Designing a minibinder against D,D-heptose 1,7-bisphosphate phosphatase

The target is D,D-heptose 1,7-bisphosphate phosphatase, a bacterial enzyme that helps make heptose sugars for the cell surface. The binder has 64 residues.

Target sequence: MKKIIFLDRDGVINVDHNYVYKIEDFEFEKNVIPGLKILEQNGFHFIIITNQSGIGRGYYAEKDFWNFNNHVEKELKKNGIEILKTYFSPYHPEGIGKYKKTSNCRKPAPGMLEQAEKDFEIDNANSWMIGDKWADVKCGKNFGIRSILVKTGKGGSDEKHKTDVEYIAEDLLDAAKFIVQK

Starting binder: QKPITPEEFERKFLDELRIFLENVRRQAKSGDPEIFSEENFLKAFKAFVEMVLAKLGLMKPPPD

The site is mostly loops. It includes the target's tyrosines Y19, Y21 and Y59, a stretch around I96, and charged residues such as K22, E24 and R106. All structures and outcomes below come from a structural model and, however plausible, have not been measured. Each mutant is made from, and compared with, the best design so far.

1. The substitution is M to K at position 51, in the binder's second helix. The starting design has no reliable placement on the target, so M51 has no known partners. The mutant is a poorer predicted binder and is set aside. It cannot be placed reliably either, which leaves no contacts to explain the result.

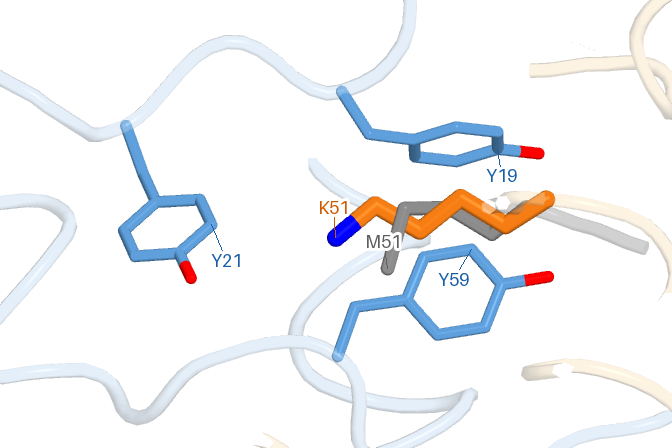
M to K at position 51 near target Y19, Y21 and Y59, with the old side chain in gray, the new one in orange and target residues in blue. Only one of the repeated predictions is pictured each time, with dashes for its possible hydrogen bonds; the text goes by what most predictions agree on, which may be fewer bonds.

2. This mutant combines M to K at position 51 with P to L at position 61 and P to D at position 63, both in the binder's tail. Again, the old residues have no assignable contacts. The combination is predicted to stabilize the complex and becomes the best design so far. The binder now has a defined position: K51 lies against target Y59 and hydrogen-bonds to its backbone, L61 rests on target Y19 and Y59, and the backbone of D63 hydrogen-bonds to Y19. Replacing the prolines may let the tail adapt to these tyrosines. K51 alone was not enough, but the individual contributions cannot be separated.

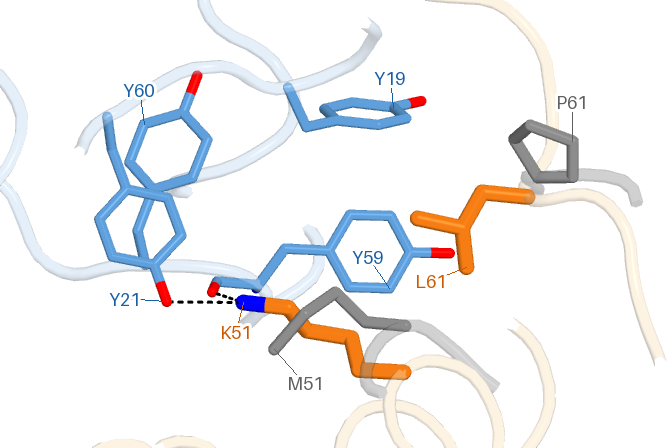
M to K at position 51 and P to L at position 61 near target Y19, Y21, Y59 and Y60, with the earlier binder superimposed on the mutant.

3. Next come K to M at position 51, A to P at position 54 and D to P at position 63. K51 and D63 contact target Y59 and Y19 respectively, while A54, in the second helix, has no consistent partner. The mutant is a far poorer predicted binder and is dropped. Its placement becomes uncertain again. Methionine cannot make lysine's side-chain hydrogen bond, and proline tends to break helices and stiffen loops, so any of the three could be responsible.

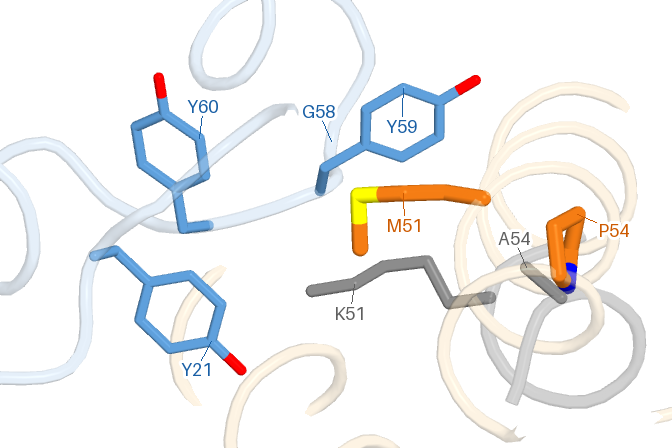
K to M at position 51 and A to P at position 54 near target Y21, G58, Y59 and Y60, with the mutant superimposed on the earlier pose.

4. The binder's last residue changes from D to Y at position 64. The aspartate hydrogen-bonds to target S53 and forms a salt bridge with target R106. The substitution is predicted to be harmful, so the aspartate stays. The tyrosine leans on target Y19, and its backbone bonds to Y19 and R106, while the backbone of binder D63 reaches target R57. However, the salt bridge and the S53 bond are gone, and a bulky ring may fit this polar spot poorly.

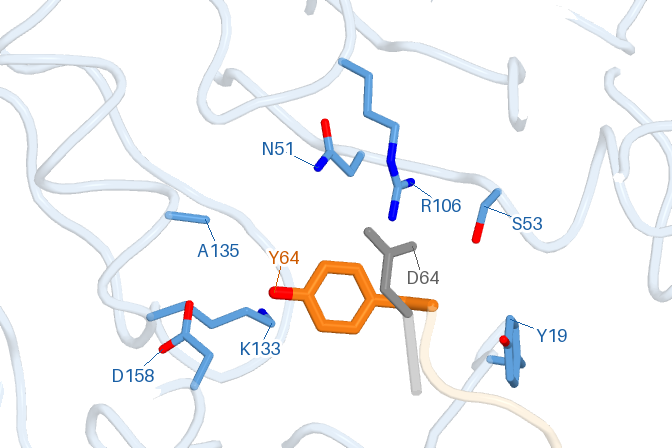
D to Y at position 64 among target Y19, S53, R106 and K133.

5. In the first helix, the substitution is Q to L at position 27. The glutamine makes no lasting contact with the target. Leucine is predicted to be helpful and is carried forward. It packs against target I96, probably giving that hydrophobic side chain a more suitable neighbor than a polar amide.

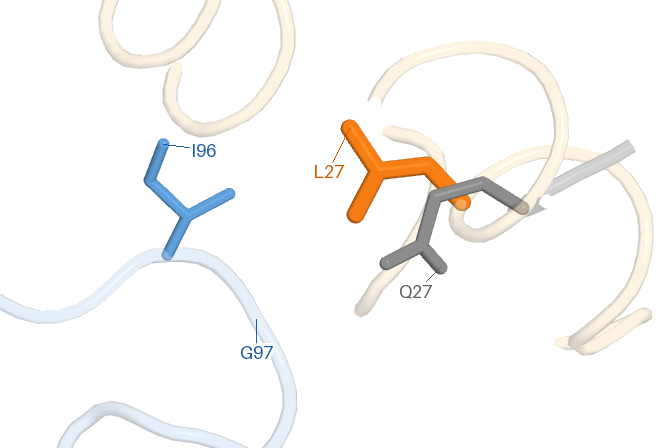
Q to L at position 27 beside target I96 and G97.

6. The second helix receives K to I at position 55, where the lysine sits near another positive charge, target K22. This mutant is a better predicted binder and becomes the best design so far. I55 has no regular target contact, so the benefit probably comes from relieving repulsion. Elsewhere, binder R11 gains a salt bridge with target E24 and binder E16 a hydrogen bond to target Y21, while binder E39 loses its salt bridge with target K100.

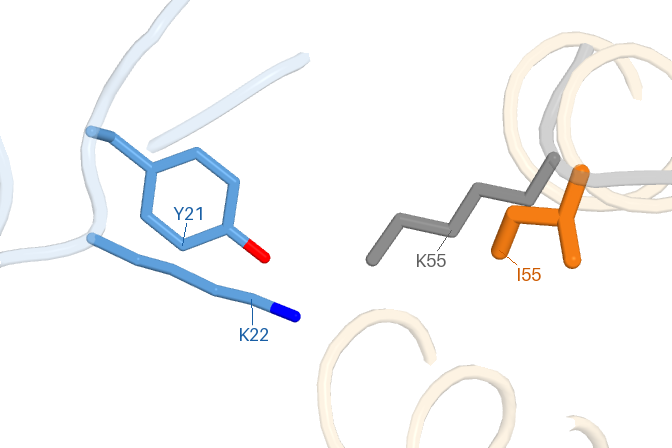
K to I at position 55 near target Y21 and K22.

7. Here the substitution is K to Q at position 12, in the first helix. The lysine only grazes target K22. The change is predicted to be harmless but no improvement, and K12 stays. Glutamine is just as marginal a contact, suggesting that charge matters little at this edge of the interface.

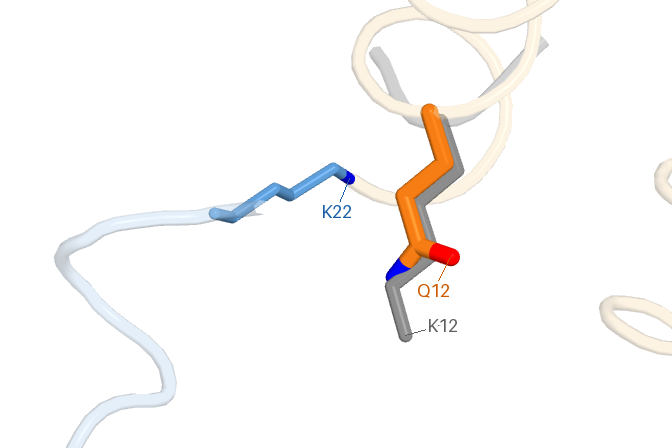
K to Q at position 12 near target K22.

8. This mutant has I to V at position 19, D to K at position 63 and D to A at position 64. I19, in the first helix, packs against target Y21, Y59 and Y60. D63 bonds to target Y19 through its backbone, and D64 engages target Y19, S53 and R106. Together the substitutions are predicted to be about neutral, and none is kept. V19 loses Y59, while K63 preserves the backbone bond. A64 gives up S53 and R106 but still touches Y19, and the backbones of binder residues 62 and 64 now bond to target N18. These new bonds may offset the losses, so the salt bridge at position 64 appears dispensable in this combination.

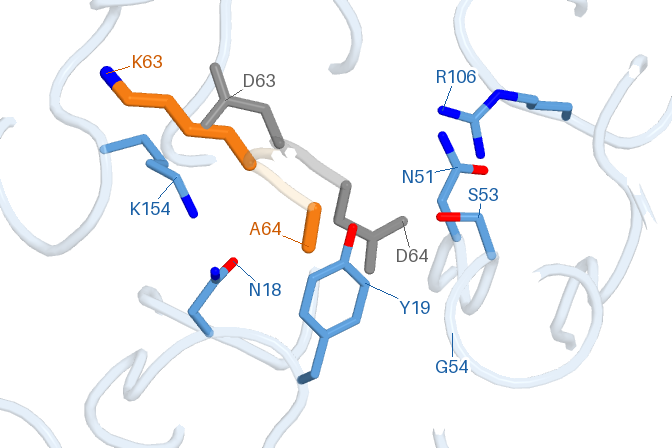
D to A at position 64 and D to K at position 63 near target N18, Y19, S53 and R106.

9. The tail is changed by L to I at position 61, where leucine lies against target Y19 and Y59. Isoleucine is predicted to destabilize the complex and is not kept. It touches both rings and adds a backbone bond to target N18, and binder D63 gains a salt bridge with target K154. However, binder P62 loses its packing against target R57 and Y59, and D63 its backbone bond to Y19. Branching closer to the backbone may shift the whole tail.

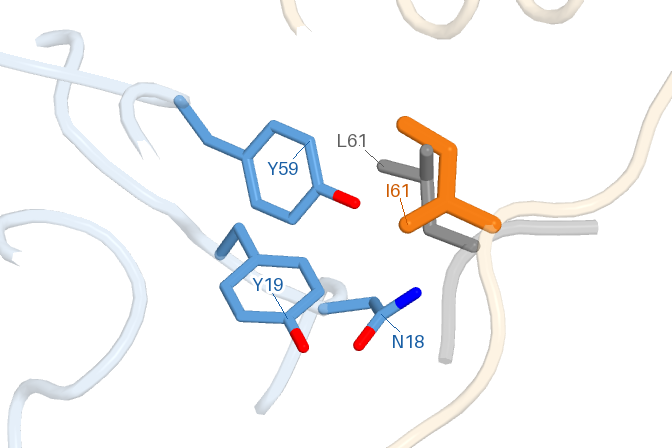
L to I at position 61 beside target N18, Y19 and Y59.

10. The substitution is N to K at position 40, in the second helix. The asparagine sits against target I96 and hydrogen-bonds to the backbone of target G97. The result is a poorer predicted binder, so N40 remains. Lysine merely brushes I96, binder I35 loses contact with G97, and binder D64 comes near the like charge of target D10. The short amide probably fits this loop in a way that long, flexible lysine cannot.

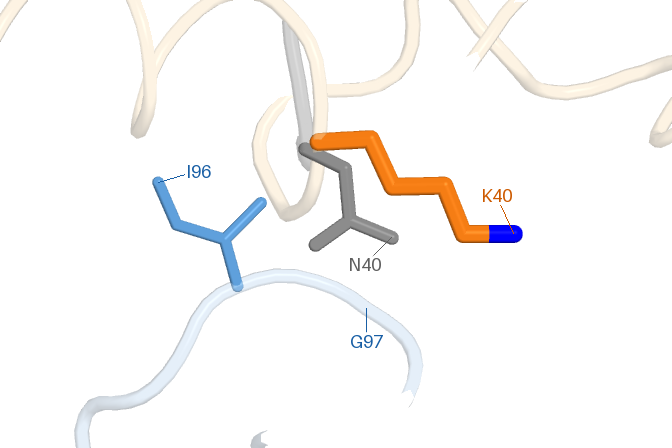
N to K at position 40 beside target I96 and G97.

11. This mutant carries R to D at position 11, P to Q at position 62 and D to H at position 64. R11 pairs with target E24, though it also lies near target K22. P62 packs against target R57 and Y59 and bonds to Y19 through its backbone, and D64 holds target Y19, S53 and R106. The set is predicted to be very harmful and is discarded. D11 has no stable partner, Q62 keeps only the backbone bond, H64 makes only glancing contacts, and binder D63 loses its bond to Y19. Weakening two separate regions may explain the large effect, but no single substitution can be blamed.

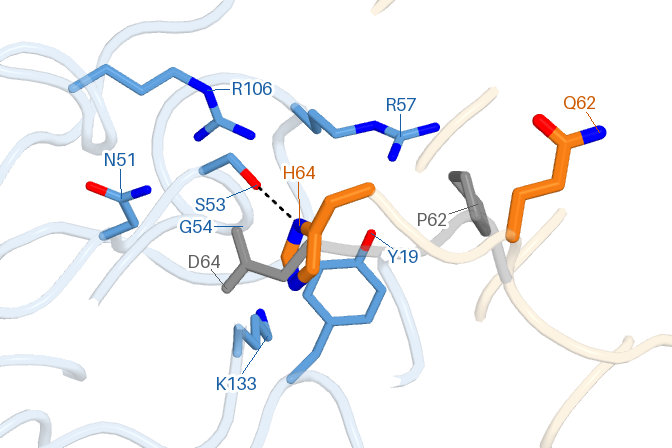
D to H at position 64 and P to Q at position 62 near target Y19, S53, R57 and R106.

12. In the first helix, R to K at position 26 replaces an arginine that rests on target Y99. Predicted binding is essentially unchanged, and R26 is retained. Lysine only skims target A61, E62 and Y99, which suggests that close packing here contributes little.

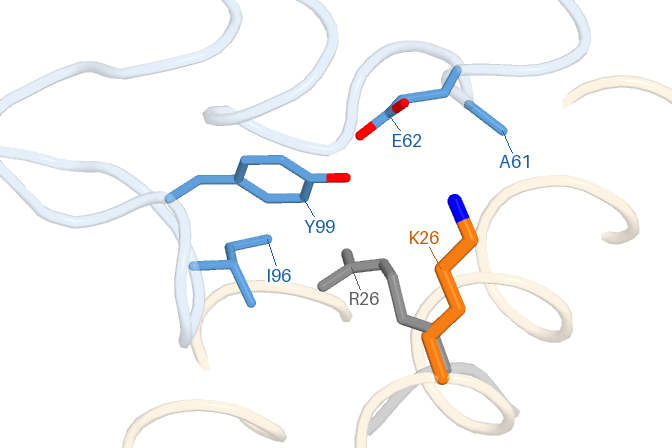
R to K at position 26 near target A61, E62 and Y99.

13. The substitution is E to A at position 16, in the first helix, where glutamate hydrogen-bonds to target Y21. Alanine is predicted to stabilize the complex, giving a new best design so far. A16 has no steady partner, but binder D15 and K51 now both hydrogen-bond to Y21, although D15 no longer packs against target K22. The smaller side chain may leave room for better-placed partners to reach the tyrosine.

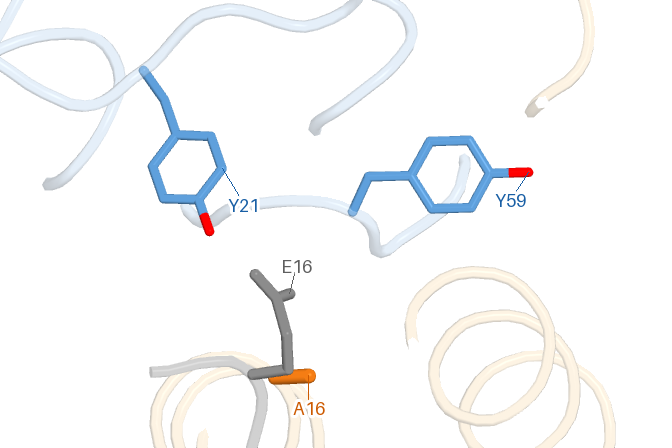
E to A at position 16 near target Y21 and Y59.

14. Three loop residues change: I to Y at position 35, L to S at position 61 and D to Q at position 64. I35 touches target G97, L61 covers target Y19 and Y59, and D64 engages target Y19, S53 and R106. The mutant is predicted to destabilize the complex greatly and is abandoned. Y35 touches both G97 and target K98, but S61 barely reaches target N18, and Q64 retains only its packing on Y19. A loosened tail is the likely cause, though the substitutions are not tested separately.

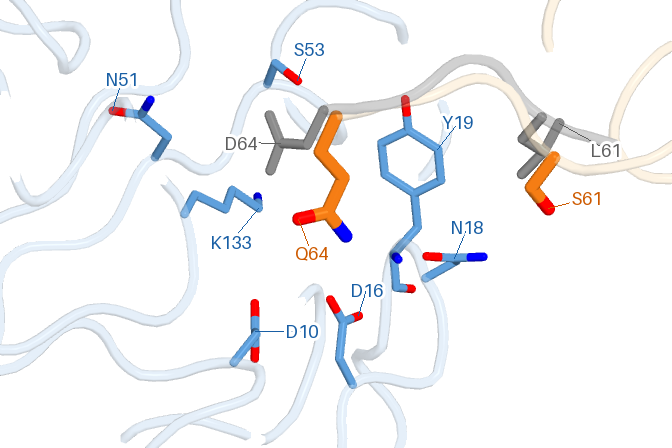
D to Q at position 64 and L to S at position 61 near target N18, Y19 and S53.

15. The substitution is D to N at position 15, in the first helix. The aspartate hydrogen-bonds to target Y21 and forms a salt bridge with target K22. Asparagine is predicted to be harmful, so D15 stays. The hydrogen bond survives, but the salt bridge does not. Because the two side chains have nearly the same shape, the lost charge is the probable reason.

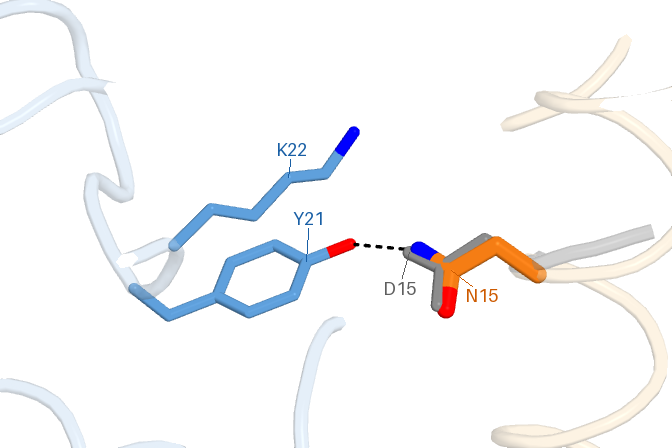
D to N at position 15 beside target Y21 and K22.

The best design overall is mutant 13, which differs from the start by A16, L27, K51, I55, L61 and D63. It is a far better predicted binder than the start, with a confidently modelled interface.

Final binder: QKPITPEEFERKFLDALRIFLENVRRLAKSGDPEIFSEENFLKAFKAFVEKVLAILGLMKLPDD

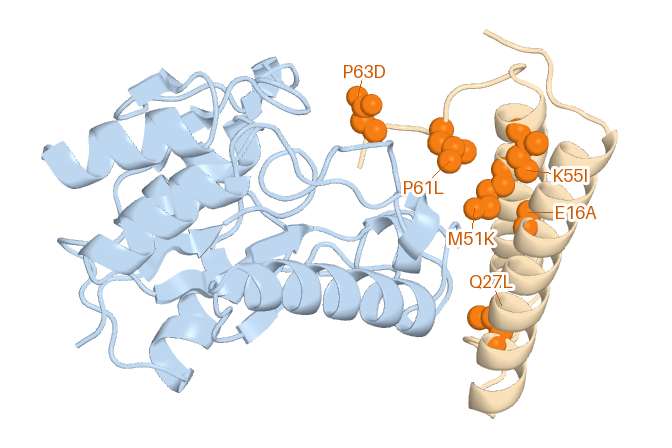
The final complex, with the target in pale blue, the binder in pale orange and side chains that differ from the start as orange spheres.

The predictions favor a binder that covers the target's tyrosines Y19, Y21 and Y59. Binder I19, K51, L61 and P62 provide packing, while K51 and the tail backbone add hydrogen bonds. Leucine is preferred to isoleucine at position 61, and alanine to glutamate at position 16. At the target's I96 and G97, the predictions favor a hydrophobic residue at binder position 27 and asparagine's short amide at position 40.

Near target K22, they favor a negative charge at binder position 15 and an uncharged residue at position 55. Aspartate at position 64 suits target S53 and R106, although alanine is tolerated in one combination. Positions 12 and 26 accept the changes tried. The things to avoid are lysine at position 40 or 55, a bulky ring at position 64, changes that pull the tail off the tyrosines and, less certainly, proline in the second helix.